A surface that mixes charged side chains with exposed nonpolar ones poses two problems at once: a binder has to cover the greasy patches while giving nearby charges either a partner or access to water. This site on the methylated-DNA-[protein]-cysteine S-methyltransferase DNA binding domain-containing protein from Chloroflexota presented such a mixture, spread over helices and loops. Nothing was measured, and every structure and outcome described here came from computational prediction.

Target sequence: MKDVKAPDFYQQVYAVARRIPRGRVTSYGRIAQMLGRPNAARAVGYALAALANKRESDPPVPWYRIINHAGRISTPDMDGGANQQMKLLRAEGVAVSDDLRVDLSVYLWEGLHLVEIDDIIAGRE

Starting minibinder, 92 residues: MSEEKRKRIEELEREIEIAAKVAEIDKRVLEEFAEDVEKFRKRLEKEGVDPAEVKREVALAKQYVLNLLGILINDFRLYLELKEELKRVIRS

Predicted complex (target, then binder):
């Protein structure tokens, strides 16, 4: 078995992420809950990590608008990935502290409505 | 009081304020979505969707309401945990 991941789920994650407005953020768990899979936050992270290994996100997926539930950038920063995410968010006007925190009360995206979610799951984007 | 303790207290007070505001956002989103479930049902019926399928889709929408309630509960627990931590820091 070469790929045991659910391609439809990854595409659903990307479709949700593309709807995050510029200058707003959400969390891995909130995307998972929007898609009706409240325990799949880690799988959302895997789907976003898969983008780093491909050039197939067209339109681009704004992966950097997704942070952890506490409002902190949690992208591995061994090679500066967290720093890159911070710079991308700051370029959109999101205040990111030097310790990688975002004030969720200001920048949290409220998410999608039921009809929008239904369209994404049904493949109607 | 030491500068470190004062800084810790100020940080916790800010985090509590943020957590409270995030929980209020969750509550508003939950309320709006709950109103949308009935609109969703009516839309499906107007489009002539089979009654059994309408029932299934409404059940899924209601499960999404429960998921949103889970988000609210989790964020409210964070708020409460931060308040307890602040009490401990003040008493230390």
């Amino acid at each position: 078995m070469k790929d045991v991941k659910a391609p439809d789920f990854y595409q659903q994650v990307y479709a949700v992420a593309r709807r995050i407005p510029r200058g707003r953020v959400t969390s891995y768990g909130r995307i998972a809950q929007m898609l009706g899979r409240p325990n799949a936050a880690r799988a959302v992270g895997y789907a976003l990590a898969a983008l780093a290994n491909k050039r197939e996100s067209d339109p681009p997926v704004p992966w950097y608008r997704i942070i952890n539930h506490a409002g902190r950038i949690s992208t591995p920063d061994m090679d500066g990935g967290a720093n890159q995410q911070m710079k991308l968010l700051r370029a959109e006007g999101v205040a990111v502290s030097d310790d990688l925190r975002v004030d969720l009360s200001v920048y949290l995206w409220e998410g999608l409505h039921l009809v929008e979610i239904d369209d994404i799951i049904a493949g109607r984007e | 009081m030491s500068e470190e303790k004062r800084k810790r207290i100020e940080e916790l007070e800010r985090e509590i304020e943020i957590a409270a505001k995030v929980a209020e956002i969750d509550k508003r989103v939950l309320e709006e979505f709950a109103e949308d479930v009935e609109k969703f049902r009516k839309r499906l019926e107007k489009e002539g969707v089979d009654p059994a399928e309408v029932k299934r889709e409404v059940a899924l929408a209601k499960q999404y309401v429960l998921n949103l309630l889970g988000i609210l509960i989790n964020d409210f627990r964070l708020y409460l945990e931060l308040k307890e931590e602040l009490k401990r820091v003040i008493r230390s």

The binder met the target with two helices. Helix 1 ran past target Arg101, Asp103, Ser105, Arg30 and Glu110 to Leu114, while helix 2 lay beside target Asp118, Ile117, Gln33 and Arg30. Each round tested one binder mutation against the baseline, the best design up to that point.

The first round, p.Leu78Asp in helix 2, was predicted to be neutral. Leucine had made no lasting contact, whereas aspartate formed a hydrogen bond with target His69. An exposed hydrogen bond may gain little over the bonds to water it replaces. The starting design remained the baseline.

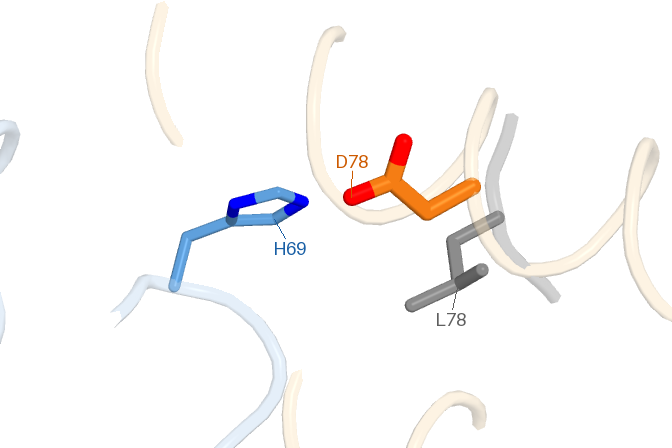
The p.Leu78Asp mutation beside target His69, with the old side chain in gray, the new one in orange and the target in blue. Here and below, any dashes link polar atoms that lie close in one sampled model; some don't hold up in repeat predictions, and the text doesn't count them.

With p.Ile18Tyr in helix 1, the design ranked far lower. Isoleucine had rested against target Asp103, but the variant could not be placed reliably on the target. The ring may have been too bulky, though there were no dependable contacts to check this against. Isoleucine was kept.

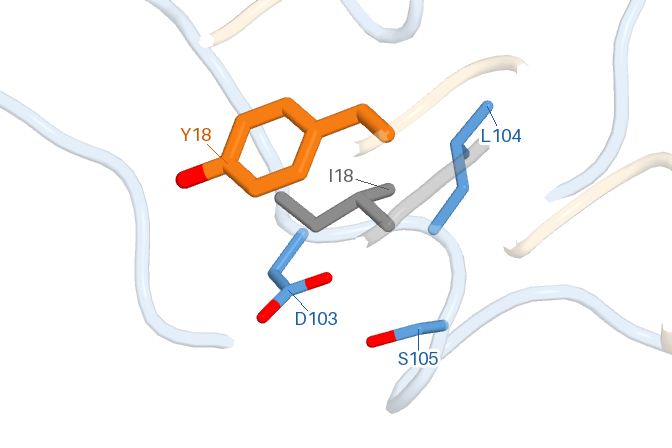
Binder p.Ile18Tyr with target Asp103, Leu104 and Ser105.

In helix 2, p.Leu60Arg outperformed the baseline in silico. Leucine had no consistent partner, while the long, positively charged arginine formed a salt bridge with target Asp118. This was plausibly useful because that aspartate also lay near a like charge, binder Glu57. Arg60 was carried forward.

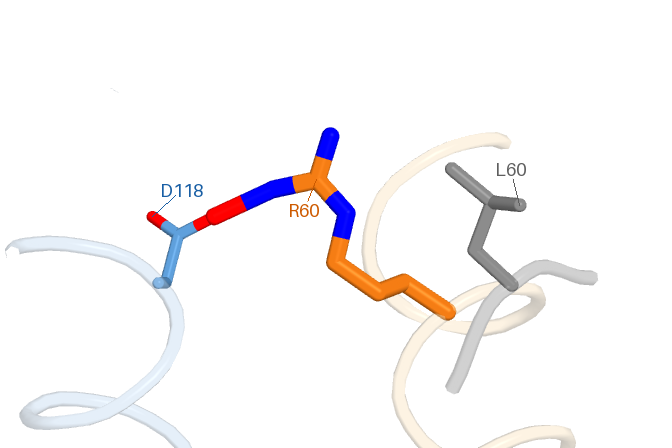
Binder p.Leu60Arg with target Asp118.

The p.Val29Asn variant, altered in helix 1, was expected to be a much weaker binder and was dropped. Valine had lain against target Glu110, and with asparagine no trustworthy arrangement of the complex emerged. Glutamate has a nonpolar stem beneath its charge, which probably suited valine better than a polar amide.

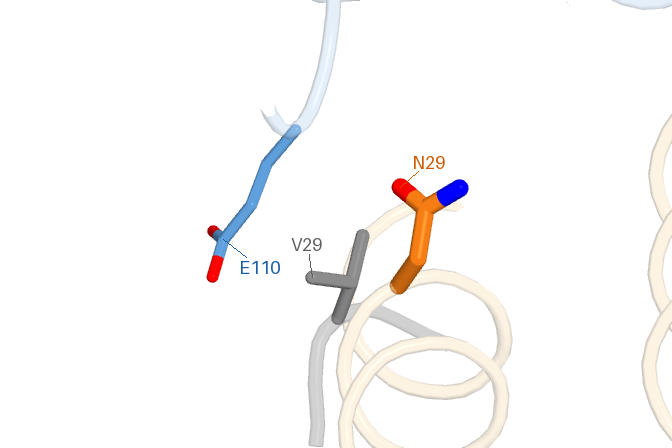
Target Glu110 and the binder's p.Val29Asn mutation.

At the same position, p.Val29Ala also ranked far lower. Alanine lost touch with target Glu110, and new contacts from binder Tyr64 and Leu68 to target Gln33 did not compensate. Together, the two variants suggested that this position needed both nonpolar character and enough bulk to reach the target. Val29 stayed.

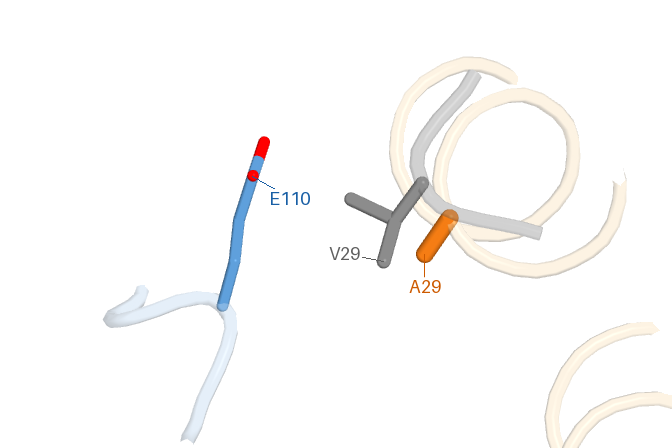
Target Glu110 and the binder's p.Val29Ala mutation.

Next door, p.Arg28His was predicted to be deleterious and was set aside. Arginine had formed a salt bridge with target Glu110, whereas histidine held no stable contact. Being shorter and mostly uncharged at neutral pH, it presumably supplied neither the reach nor the charge.

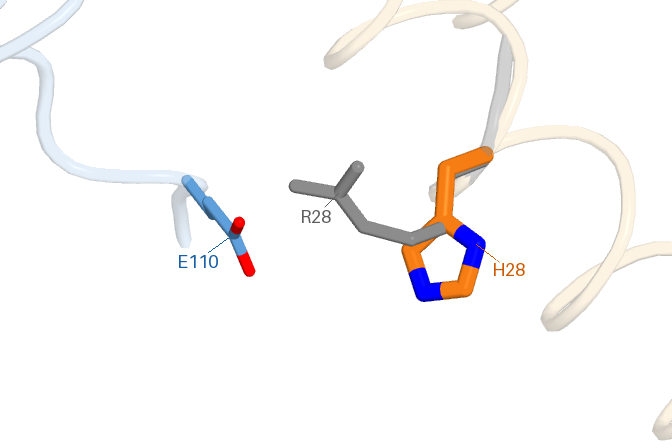
Binder p.Arg28His with target Glu110.

Farther along helix 1, p.Phe40Ser underperformed in silico. The phenyl ring had leaned on target Leu114, and the small, polar serine found no partner. The likely cost was leaving a hydrophobic patch uncovered, and the baseline retained Phe40.

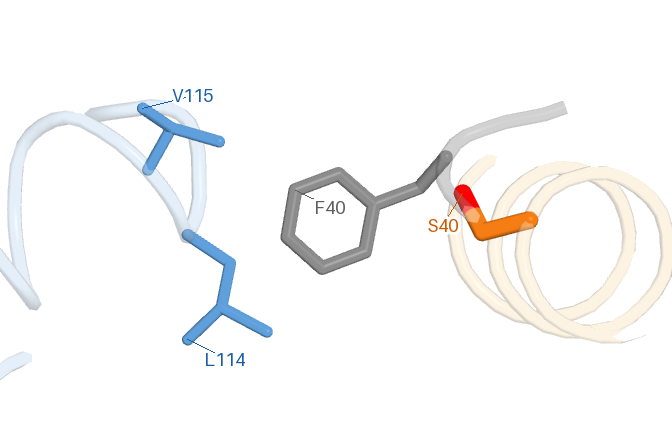
Binder p.Phe40Ser near target Leu114 and Val115.

The helix 2 mutation p.Asn67Leu ranked far below the baseline. Asparagine had touched target Gln33, but the leucine variant's position on the target was uncertain. The two side chains are similar in size, so lost polarity was a possible cause. Asparagine remained.

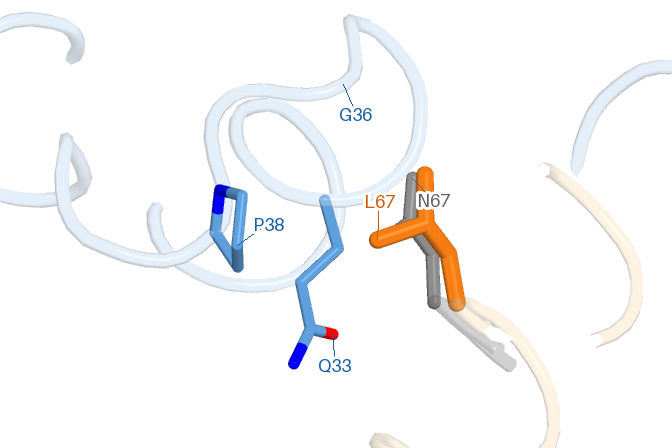
Binder p.Asn67Leu with target Gln33, Gly36 and Pro38.

Much weaker binding was predicted for p.Asp26Tyr in helix 1, which was also discarded. Aspartate had paired with target Arg30, and the variant yielded no reliable complex. Tyrosine removed a complementary charge and added a large ring, either of which could have been responsible.

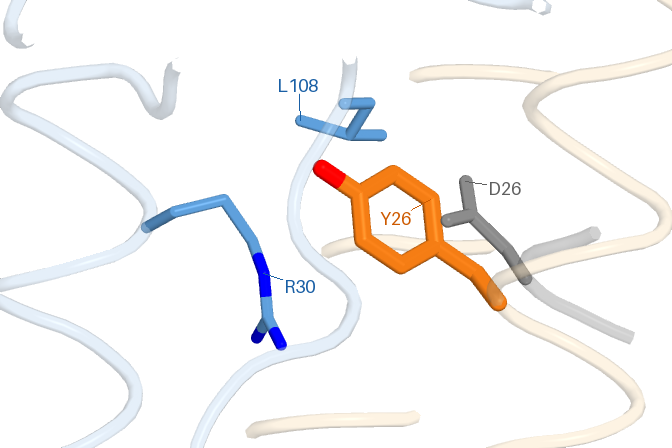
Binder p.Asp26Tyr with target Arg30 and Leu108.

A charge reversal in helix 2, p.Glu57Arg, ranked higher. Glutamate had placed a negative charge near target Asp118, whereas arginine lay against that residue and formed a salt bridge with it. Binder Phe40 also gained contacts with target Val115 and Asp118. Turning repulsion into attraction apparently outweighed the new proximity to positively charged target Arg124. Arg57 joined Arg60 in the baseline.

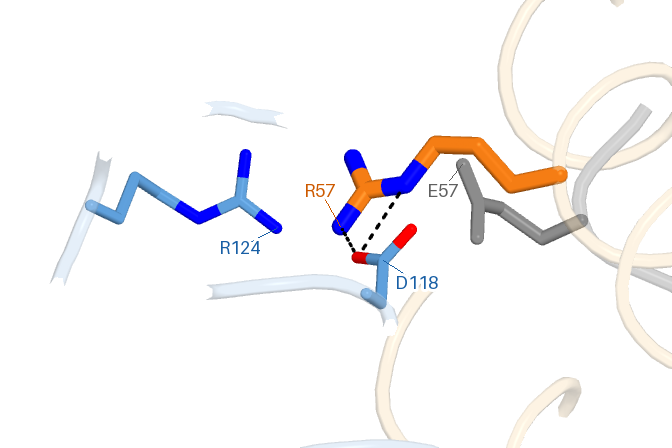
Binder p.Glu57Arg with target Asp118 and Arg124.

Back at position 67, p.Asn67Trp underperformed this baseline in silico. Asparagine had contacted target Gln33 and Pro38, and tryptophan kept both while adding target Gly36. Touching more of the target was therefore no guarantee of improvement. As with leucine, the result fitted a preference for a small polar side chain, and Asn67 was retained.

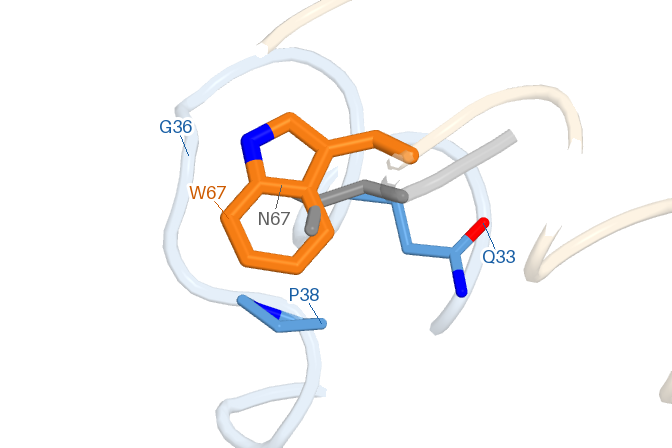
Binder p.Asn67Trp with target Gln33, Gly36 and Pro38.

Exchanging isomers in helix 1, p.Ile18Leu, was predicted to be strongly deleterious. The side chain's contact shifted from target Asp103 to Leu104 and Ser105, and binder Val22 lost its contact with that serine. Taken with the tyrosine result, this suggested that the particular shape of isoleucine, which branches close to the backbone, mattered here. Ile18 stayed.

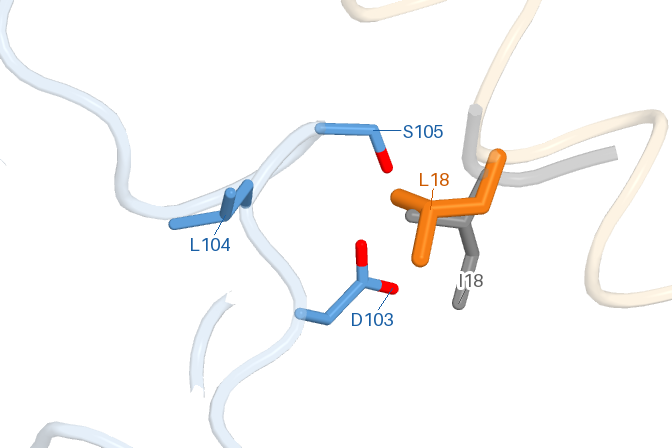
Binder p.Ile18Leu beside target Asp103, Leu104 and Ser105.

One turn earlier, p.Arg14Lys ranked about level with the baseline and was not adopted. Although Arg14 had paired with target Asp103 in the starting design, it had no persistent contact in the current baseline, and neither did lysine. Swapping one unengaged positive side chain for another probably changed little.

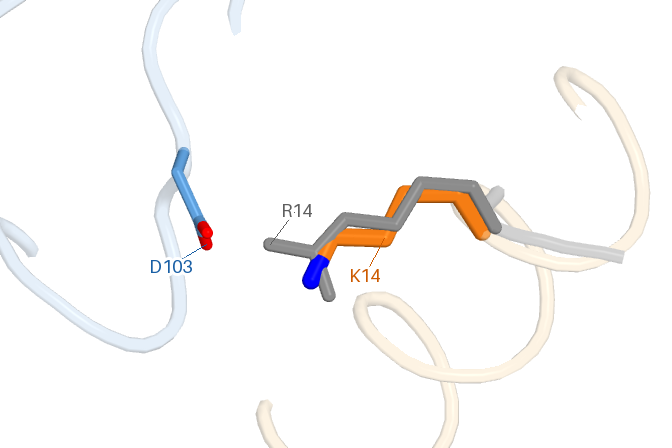
Binder p.Arg14Lys with target Asp103.

In the middle of helix 1, p.Ile25Tyr was expected to give a weaker binder. Isoleucine had sat against target Ser105 and Glu110, while tyrosine met target Leu108 and Glu110. Binder Arg28 and Val29 both lost their hold on that glutamate, binder Val22 parted from target Ser105, and binder Arg8 approached the like charge of target Arg101. The larger ring seemed to disturb the seating of the helix, and it was not kept.

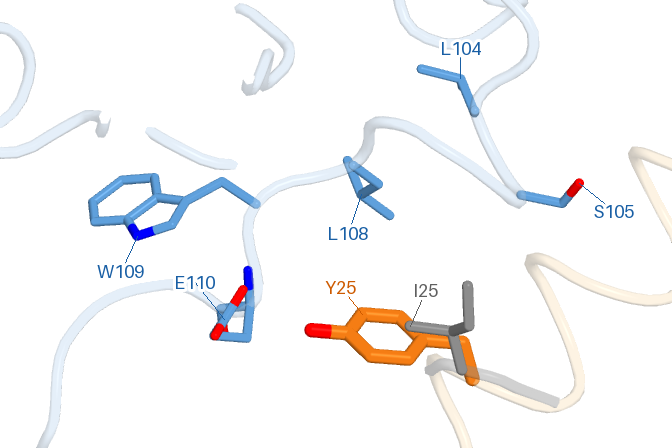
Binder p.Ile25Tyr among target Leu104, Ser105, Leu108, Trp109 and Glu110.

Shortening a helix 2 side chain with p.Arg57Ala lowered the ranking. Alanine escaped the like charge of target Arg124 but gave up the packing and salt bridge with target Asp118. A new contact between binder Tyr64 and target Gln33 did not make up the difference. Arg57, which stayed, thus appeared to contribute something beyond removing the original glutamate.

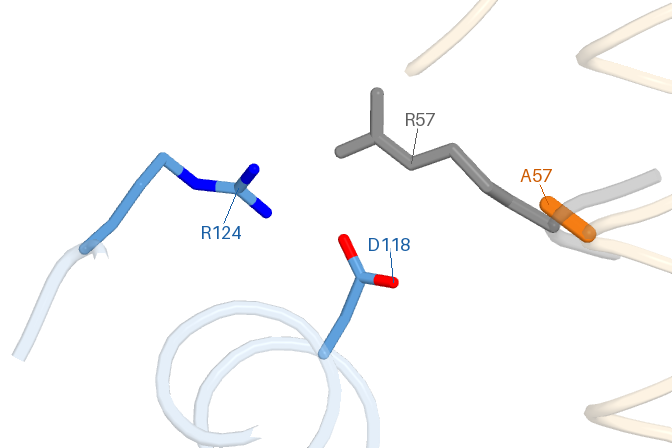
Binder p.Arg57Ala with target Asp118 and Arg124.

In helix 1, p.Phe40Arg was predicted to be deleterious. Phenylalanine had rested on target Val115 and Asp118, whereas arginine touched target Leu114 and formed its own salt bridge with Asp118. Meanwhile, binder Arg57 lost its bridge to that aspartate, and binder Val22 lost contact with target Ser105. The arginines may have competed for one carboxylate. Like the serine variant, this one pointed to a preference for a large nonpolar group, and Phe40 remained.

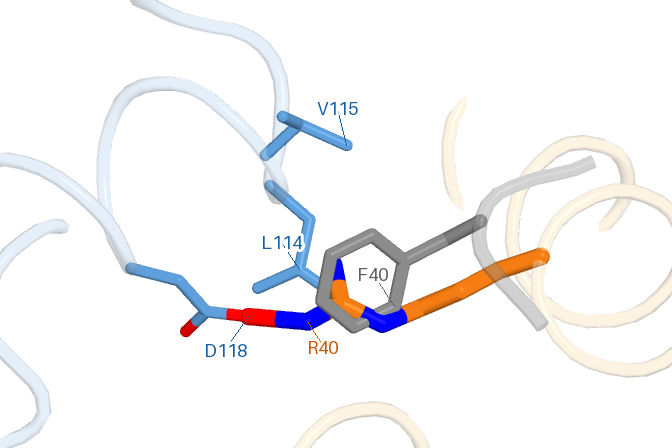
Binder p.Phe40Arg with target Leu114, Val115 and Asp118.

Also in helix 1, p.Phe33Asn outperformed the baseline in silico and was carried forward. Phenylalanine had lain against target Leu112 and Leu114. Asparagine instead touched target His113 and hydrogen bonded to the backbone of target Leu114. Binder Asp36 gained packing and a hydrogen bond with target His113, and binder Val22 moved from target Ser105 to Leu108. The new polar contacts plausibly outweighed the losses, which included the salt bridge from binder Glu15 to target Arg101 and the contact of binder Ile25 with target Ser105.

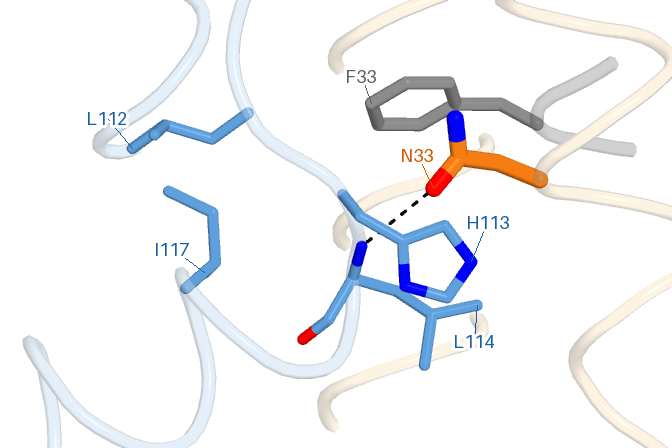
Binder p.Phe33Asn with target Leu112, His113, Leu114 and Ile117.

The best design overall combined p.Leu60Arg, p.Glu57Arg and p.Phe33Asn. It ranked far higher than the start, and its interface was predicted with confidence.

Final sequence: MSEEKRKRIEELEREIEIAAKVAEIDKRVLEENAEDVEKFRKRLEKEGVDPAEVKRRVARAKQYVLNLLGILINDFRLYLELKEELKRVIRS

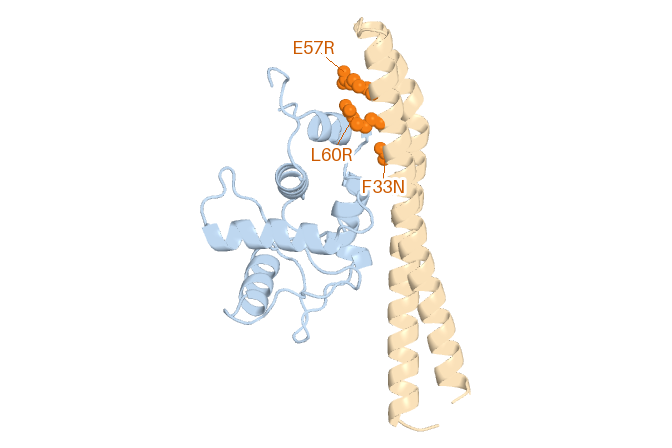
The whole final complex, with the target in pale blue, the binder in pale orange and the side chains that differ from the start as orange spheres.

The predictions favored a binder that answered the target's charges: arginines at 57 and 60 for target Asp118, arginine at 28 for target Glu110, and aspartate at 26 for target Arg30. They also favored closely fitting, branched nonpolar side chains at binder Ile18, Ile25 and Val29, along the target stretch from Asp103 to Glu110, and a hydrophobic ring at 40 over target Leu114 and Val115. Small amides were preferred at binder position 33, beside target His113 and the Leu114 backbone, and at 67, near target Gln33. Binder Tyr64 covered target Met34, Leu112, Leu114 and Ile117, and binder Asp75 paired with target Arg30, although neither position was varied.

The binder choices to avoid, by the same predictions, were large rings at 18, 25, 26 and 67, leucine at 18 or 67, a smaller or polar residue at 29, and histidine at 28. Near target Asp118, the preferred arrangement kept the positive charges on helix 2 and the nonpolar ring on helix 1, avoiding glutamate or alanine at 57 and serine or a further arginine at 40.